Interviewer: The target is a 5'-nucleotidase C-terminal domain-containing protein from Flavobacteriaceae.

Target sequence: MTKIKRNLSLNIKQFVLSVTLSVFLFSCSEKPWHLQQVEGEFVAIDSTLTAIDSLEGFVEPYRNRINTVLDSSLAMAPRSLLLDDDPLNTSLGNYMADMFYRRAQPIFKSRTGKNIDMVLLNHGGIRSIVSEGRVSRRTAYQLMPFENQMVVAELDGTAMRELLTYLSEDVRAHPIANAQIVFDKNKKPLSFIVNGTPLEDNRTYYVGTSDYLLSGGDRMDFFKKALSVTELDYLLRNAIIDDFMAHDSIVSAVDDRIIKK

Starting nanobody, numbered sequentially: QVQLQESGGGLEQPGGSLRLSCATSGVNVKFTEVGWYRQAPGKQRELVATFLGEDITVYADFVEGRFTISRDNAKNTVYLQMNGLRPEDTAVYYCHAATARQGDDTAYHYWGQGTQVTVSS

Computed backbone of the complex, before any changes:
């Protein structure tokens, strides 16, 4: 068996905190040594990164202002949305994929005249849960700290079969929308319905996903076989924020989009 | 490859105005956390104003409404309109961008070379 542990370092210091000012003011690295155009300075950023006390006097005014902007309520979650409430699909995964569809479909339709047939995201791309209560921009930054964009990949039937095989073999509940998968007791596919019809091997499908996955992230190599790609010029995190602002309540649940008989 | 190039600095009188520009490549200013910092001689670099993604702007308290950050997404350029300049605004002004990519879970910080703003006393 493979030893896992190297290229997928989930070190908390490697997560990205979206509030650049707080990270800059609390960073261990001194800014003066990078006064000119440089390639990049690596700083581990995550949602749990805390201030370095040695900068507290300078940092406090900026932190408070940023916190006020980020913590303003955009909507209510009447129940927590979780990543582990079912082994096959989760309330938070289902929300994320359904939100993706709601925000991306009108844009894709307007630009191409076509519909998104399904959405696939990766479980590991969601970096926190949504707690019951107010949701805010901070909630969206904690969920998706990355600058990943929404894309739509055109996949043929072979790539769609590889997608199905990937989902049958991976233990994580990857978010999907506008599709239904039924597995047998051994997690072998019994059916795959996409946009209301069984998968047809001799047509193509428009699959909404992230630019990270499109490039083969999370070993979703079937996306690299896309026949065409439409970039939506729309950040996944911004879509979450827009969806929060468009609704009074953020509601989702585990359902039957992926089941095992 | 990310590049940030500032322009528009110069010498100004108290109460005067300047407009700084930051031409960018390798980032998309519509989505990227991009903004302006400054550093006076002998002082630490400090935030002036920044975008946090698409819809949030943050200003340091000392700006007191005198400066406005803006961007032109088609030109991939960020601006700082500086009005009501004071001698204490004298500093090198740096364009800054921060990006994050899934996979290696690392933030990258980029700085321009800076543009000098001098306000006579």
């Amino acid at each position: 068996m493979t030893k896992i542990k190297r290229n997928l370092s989930l070190n908390i210091k490697q997560f990205v905190l979206s509030v650049t000012l707080s990270v800059f003011l609390f960073s261990c690295s001194e800014k003066p040594w990078h006064l000119q155009q440089v390639e990049g300075e690596f700083v581990a950023i995550d949602s749990t990164l805390t201030a370095i006390d040695s900068l507290e006097g300078f940092v406090e005014p900026y932190r408070n202002r940023i916190n006020t902007v980020l913590d303003s309520s955009l909507a209510m979650a009447p129940r927590s949305l979780l990543l582990d409430d079912d082994p096959l699909n989760t309330s938070l995964g289902n929300y994320m994929a359904d939100m993706f569809y709601r925000r991306a479909q009108p844009i894709f339709k307007s630009r191409t005249g076509k519909n998104i047939d399904m959405v696939l995201l990766n479980h590991g791309g969601i970096r926190s849960i949504v707690s019951e209560g107010r949701v805010s921009r901070r909630t969206a930054y904690q969920l998706m700290p990355f600058e990943n964009q929404m894309v739509v990949a055109e996949l043929d039937g072979t790539a769609m079969r590889e997608l199905l095989t990937y989902l049958s073999e991976d233990v994580r509940a990857h978010p999907i929308a506008n599709a239904q998968i039924v597995f047998d007791k051994n997690k072998k596919p019994l059916s795959f319905i996409v946009n209301g019809t069984p998968l047809e091997d001799n047509r193509t499908y428009y699959v909404g996903t992230s630019d990270y996955l499109l490039s083969g992230g999370d070993r979703m190599d079937f996306f690299k076989k896309a026949l065409s790609v439409t970039e939506l010029d729309y950040l996944l995190r911004n879509a979450i924020i827009d969806d929060f602002m468009a609704h009074d309540s953020i509601v989702s649940a585990v359902d039957d989009r992926i089941i095992k008989k | 490859q990310v590049q940030l190039q500032e322009s528009g600095g110069g010498l100004e009188q108290p109460g005067g105005s300047l407009r700084l520009s930051c031409a960018t490549s390798g980032v998309n200013v519509k989505f990227t956390e991009v903004g302006w910092y400054r550093q006076a001689p002998g002082k630490q670099r400090e935030l002036v104003a920044t975008f946090l993604g698409e819809d949030i702007t943050v200003y340091a308290d000392f700006v007191e409404g005198r400066f406005t950050i803006s961007r032109d997404n088609a030109k991939n350029t960020v601006y700082l309109q500086m009005n009501g300049l004071r001698p204490e605004d004298t500093a090198v002004y740096y364009c800054h961008a921060a990006t994050a990519r899934q996979g290696d879970d690392t933030a990258y910080h980029y700085w321009g070379q800076g543009t000098q703003v001098t306000v006579s006393s």

Designer: All structures and binding effects here are computed, not measured.

Interviewer: What do p.Glu33Leu and p.Val58Leu do in the first trial?

Designer: The pair ranks better and becomes the running best. In the binder's CDR1, Glu33 only grazes the target, whereas leucine rests against target Ala51. In CDR2, Leu58 keeps valine's contact with target Ile66 and adds Val59 and Tyr62. The binder shifts, bringing its framework Tyr37 and Arg45 onto target Phe58. These largely nonpolar helical surfaces probably suit leucine.

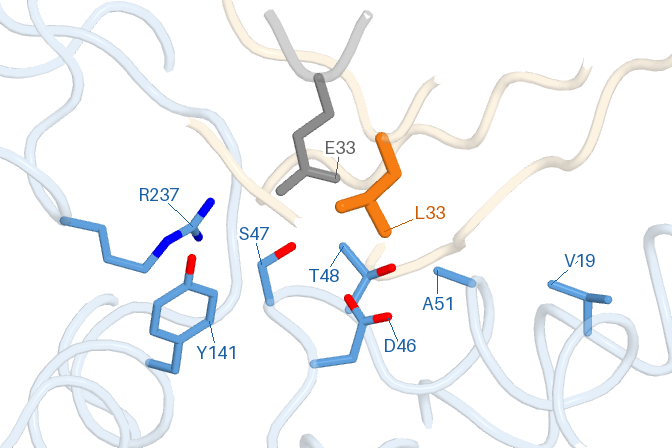
Close-up of p.Glu33Leu with target Val19, Ala51 and Tyr141; old side chains are gray, new ones orange and target residues blue. Each close-up shows one of several predicted models, with close polar atoms joined by dashes; some don't hold up in repeat predictions, and the text doesn't count them.

Interviewer: And p.His96Phe with p.Thr99Lys, in CDR3?

Designer: Predicted affinity decreases. Phenylalanine meets target Leu55 as histidine does, and lysine, like threonine, hardly reaches target Glu147. Neither gains anything, while binder Glu54 loses its packing against target Asn238.

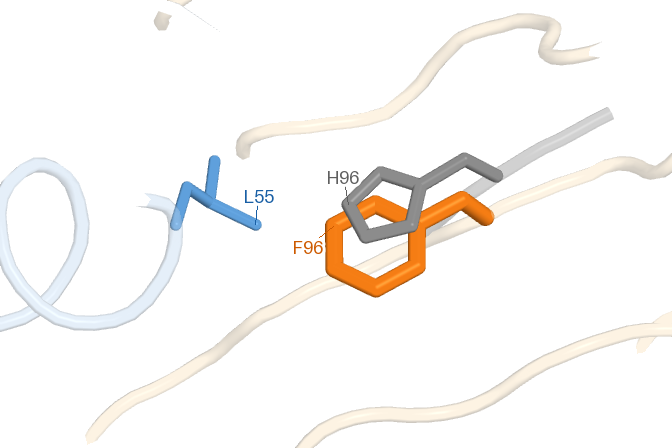
Close-up of p.His96Phe with target Leu55.

Interviewer: What about p.Ala100His and p.Arg101Ile in the same loop?

Designer: They rank worse. His100 keeps the backbone hydrogen bonding to target Glu147 and adds contact with Phe146, while position 101 stays peripheral. Binder Gln102 gains a hydrogen bond to target Asn148, but binder Lys30 stops packing against target Asp233. These mixed changes don't clearly explain the result.

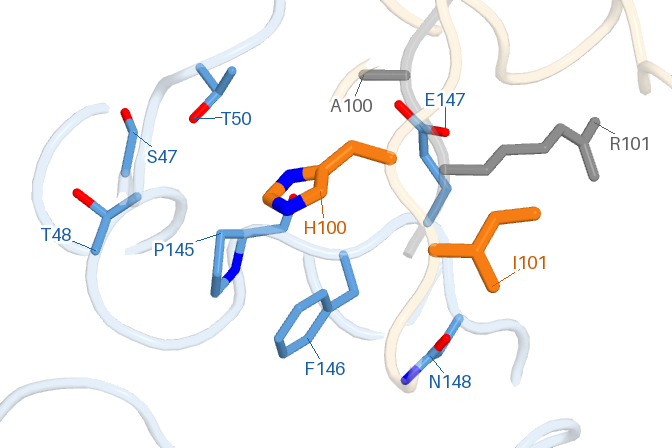
Close-up of p.Ala100His and p.Arg101Ile with target Pro145, Phe146, Glu147 and Asn148.

Interviewer: How do p.Phe31Arg, p.Leu52Val, p.Ala98Val and p.Asp104Glu fare?

Designer: They underperform in silico by a wide margin. Arg31 forms a salt bridge with target Asp233, but neighboring binder Lys30 loses its hydrogen bond and packing there, so the two may compete. In CDR2, the shorter Val52 loses target Ile66. Neither Val98 nor Glu104 makes steady contact.

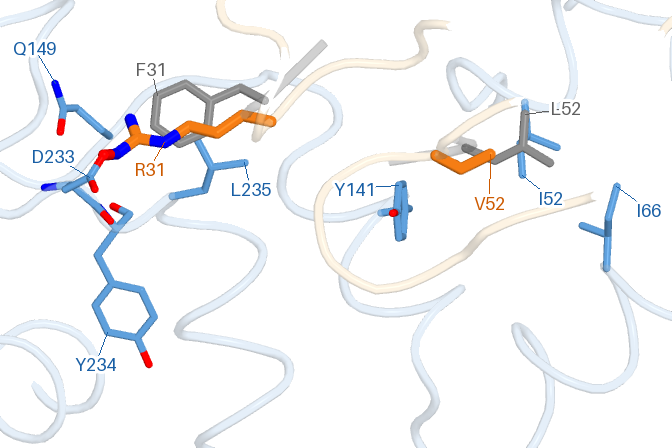
Close-up of p.Phe31Arg and p.Leu52Val with target Ile66, Asp233 and Leu235.

Interviewer: What happens with p.Thr106Ala and p.His109Tyr in CDR3?

Designer: Predicted affinity increases, and both are carried forward. Position 109 moves from target Ala51 to Glu41, where tyrosine packs and pairs backbone to backbone. Ala106 brushes target Phe42, where threonine has no stable contact, and binder Thr99 gains a hydrogen bond to target Glu147. The benefit may come from repositioning the loop.

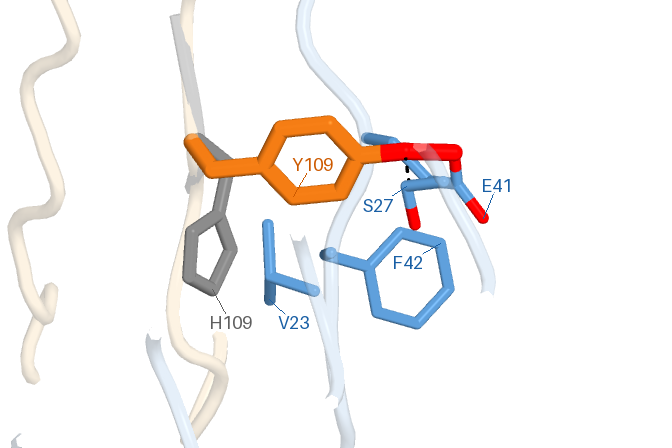
Close-up of p.His109Tyr with target Glu41 and Phe42, the old binder laid onto the new pose.

Interviewer: And p.Leu33Arg with p.Tyr108Asp?

Designer: That design ranks far worse. In the running best, Leu33 lies just within reach of target Glu147, and Tyr108 rests on target Phe42. Putting charges at both positions may disrupt the fit, but the prediction finds no reliable binding arrangement, so there are no new contacts to interpret.

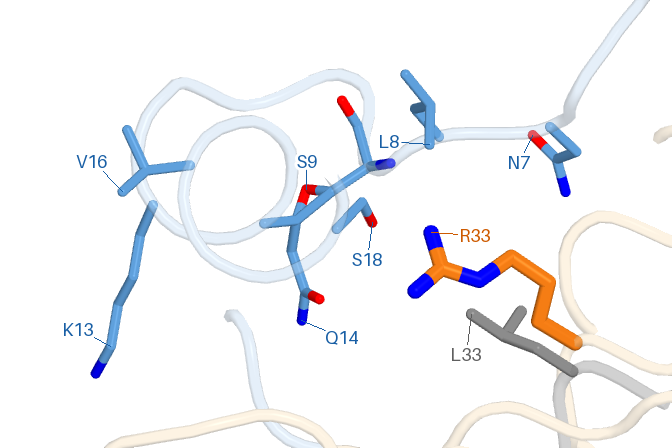
Close-up of p.Leu33Arg with target Asn7, Leu8 and Lys13.

Interviewer: What comes of p.Phe31Leu and p.Tyr109Phe?

Designer: They underperform in silico. Phe31 covers target Asp233, Tyr234 and Leu235, but leucine reaches only Leu235, suggesting that this loop suits a broader side chain. Phe109 keeps the backbone pairing with target Glu41 but packs against Val43 instead. Binder Thr99 also loses its hydrogen bond to target Glu147.

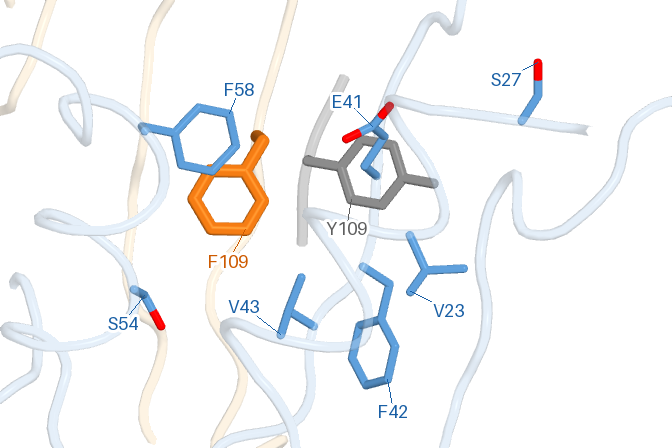
Close-up of p.Tyr109Phe with target Glu41, Phe42 and Val43.

Interviewer: How about p.Tyr108Val with p.Tyr109Trp?

Designer: Predicted affinity decreases sharply. Position 108 leaves target Phe42 for Lys5, and position 109 gives up target Glu41, backbone pairing included, for Arg6 and Leu21. Binder Lys30 and Phe31 also lose contacts with target Asp233, so the disturbance extends well beyond CDR3.

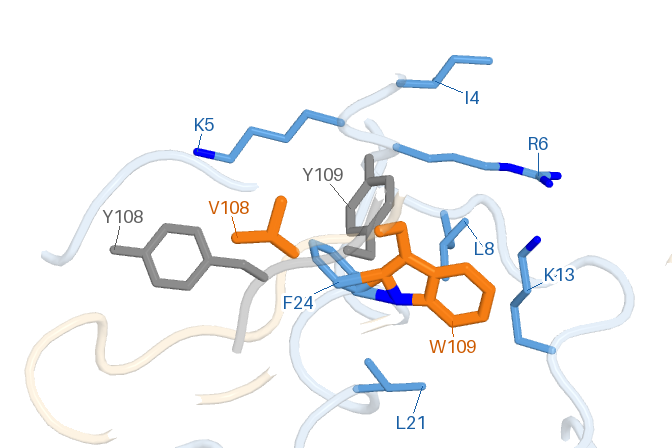
Close-up of p.Tyr109Trp and p.Tyr108Val with target Lys5, Arg6 and Leu21.

Interviewer: What do p.Phe31Met, p.Asp105Asn, p.Tyr108Arg and p.Tyr110Thr give?

Designer: A design that ranks worse. Neutral Asn105 cannot keep aspartate's salt bridge to target Arg127. Arg108 and Thr110 lose the tyrosines' contacts with target Phe42 and Gly40. Met31 holds target Leu235 and reaches Gln149, but leaves Asp233 and Tyr234, and binder Lys30 loses its salt bridge to Asp233. Any of these losses could contribute.

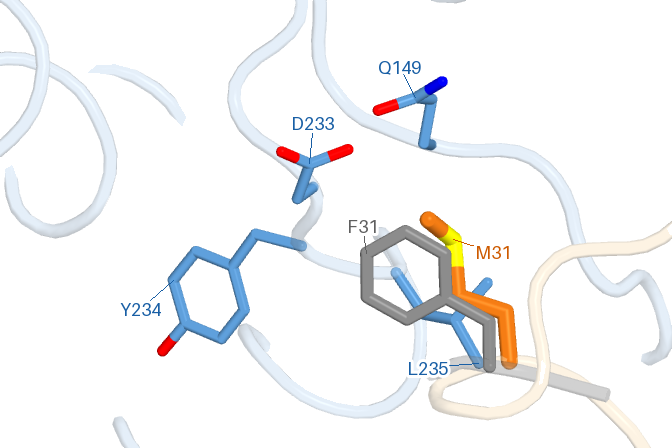
Close-up of p.Phe31Met with target Gln149, Asp233, Tyr234 and Leu235.

Interviewer: And p.Ala98Val with p.Gln102Glu?

Designer: This pair outperforms the running best in silico and replaces it. Glu102 keeps glutamine's packing against target Phe146 and Tyr212 and adds hydrogen bonds to Asn122 and Asn148, whose amides are natural donors for a carboxylate. Val98 reaches target Leu55, where alanine only skims Glu147. Valine at 98 also appears in an earlier design that ranks far worse, so its value may depend on the accompanying substitutions.

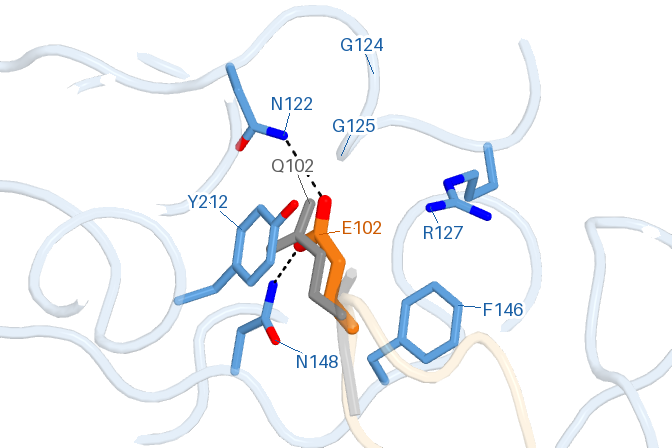
Close-up of p.Gln102Glu with target Asn122, Phe146, Asn148 and Tyr212.

Interviewer: What follows from p.Glu102Gln and p.Ala106Lys?

Designer: They rank far worse. Gln102 still lies against target Phe146 and Tyr212, but the hydrogen bonds to the asparagines disappear. Lys106 loses alanine's contact with target Phe42. This fits a preference for glutamate at 102, although the lysine could share the blame.

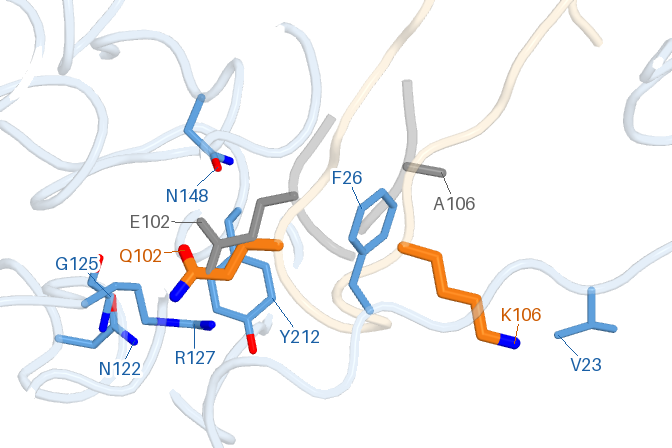
Close-up of p.Glu102Gln and p.Ala106Lys with target Asn122, Asn148 and Tyr212.

Interviewer: What about p.Leu33Ile and p.Asp105Phe?

Designer: Predicted affinity decreases steeply. Leu33 sits against target Ala51, Ile52 and Leu55, while isoleucine, branched closer to the backbone, meets Thr48 instead. Phe105 finds no lasting partner, giving up aspartate's salt bridge to target Arg127, packing on Phe146 and backbone pairing with Ile45. As with asparagine here, removing the charge probably costs an anchor.

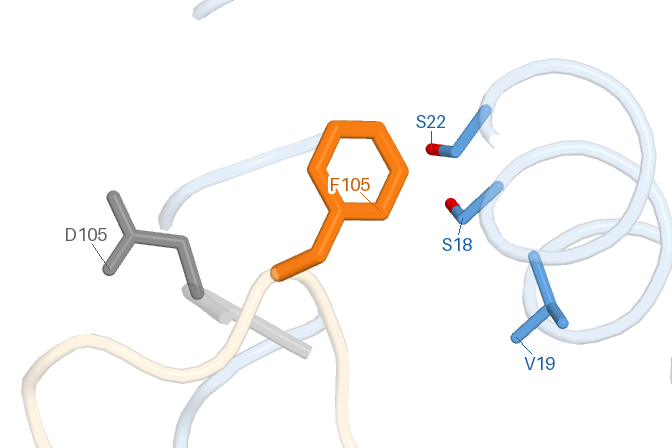
Close-up of p.Asp105Phe with target Ser18, Val19 and Ser22, the old binder laid onto the new pose.

Interviewer: How do p.Glu54Asp, p.Ile56Trp, p.Ala100Leu and p.Tyr109His fare?

Designer: Together they rank better and become the running best. In CDR2, Ile56 touches only target Val69, while tryptophan's broad ring also covers Ile52, Ile66 and Leu70. Leu100 keeps the backbone bonding to target Glu147 and trades Phe146 for Thr50, Ala51 and Pro145. Binder Arg101 gains a salt bridge to Glu147. These gains plausibly outweigh the losses: the shorter Asp54 drops its hydrogen bond to target Asn238, and His109 leaves target Glu41 and Val43 while staying hydrogen bonded to Ser54.

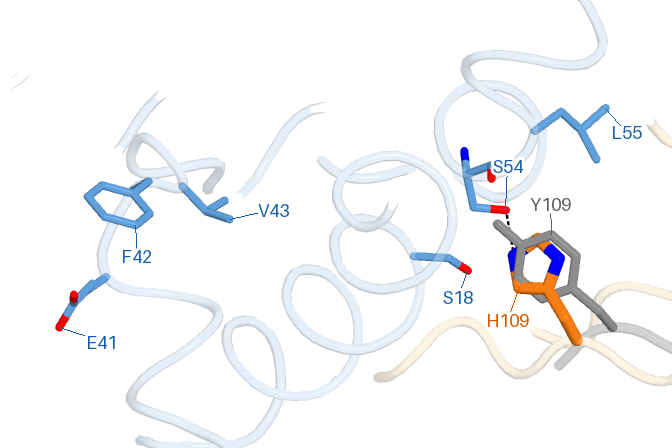
Close-up of p.Tyr109His with target Glu41, Val43 and Ser54.

Interviewer: And p.Glu102Arg with p.Asp104Ser?

Designer: They underperform badly in silico. Arginine keeps the packing against target Phe146 and Tyr212 and removes a like-charge pairing with Asp218, but loses the hydrogen bonds to Asn122 and Asn148. The binder's Leu100 also slips off target Thr50 and Ala51. Position 104 has no steady contact either way, so losing the glutamate is the likelier cause.

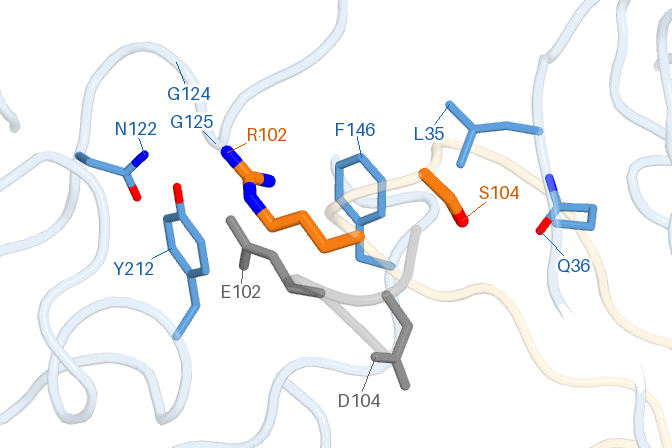
Close-up of p.Glu102Arg and p.Asp104Ser with target Asn122, Phe146 and Tyr212.

Interviewer: Which design is best overall?

Designer: The one carrying p.Glu33Leu, p.Glu54Asp, p.Ile56Trp, p.Val58Leu, p.Ala98Val, p.Ala100Leu, p.Gln102Glu and p.Thr106Ala, with position 109 back to histidine. It ranks far better than the start, and its interface is predicted with confidence.

Its sequence: QVQLQESGGGLEQPGGSLRLSCATSGVNVKFTLVGWYRQAPGKQRELVATFLGDDWTLYADFVEGRFTISRDNAKNTVYLQMNGLRPEDTAVYYCHAVTLREGDDAAYHYWGQGTQVTVSS

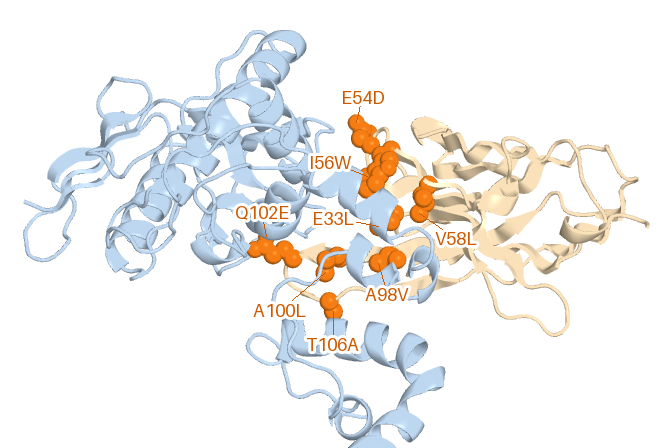
The whole final complex, with the target pale blue, the binder pale orange and side chains that differ from the start as orange spheres.

Interviewer: What does this target want from a binder?

Designer: The predictions favor hydrophobic side chains along the target's helices from Ala51 to Leu70: leucine at binder positions 33, 52, 58 and 100, tryptophan at 56 and valine at 98, supported by framework contacts with target Phe58 and Tyr62.

They also favor matched polar partners: binder Glu102 with target Asn122 and Asn148, binder Asp105 with target Arg127, and binder Arg101 and the backbone of 100 with target Glu147. The binder's Lys30 and Phe31 hold the target loop around Asp233, and its His109 bonds to target Ser54.

The predictions argue against replacing Phe31, Leu33 or Tyr108, removing the negative charge at 102 or 105, or shortening Leu52. Since substitutions always come in groups and the pose keeps shifting, each single-position preference remains an inference.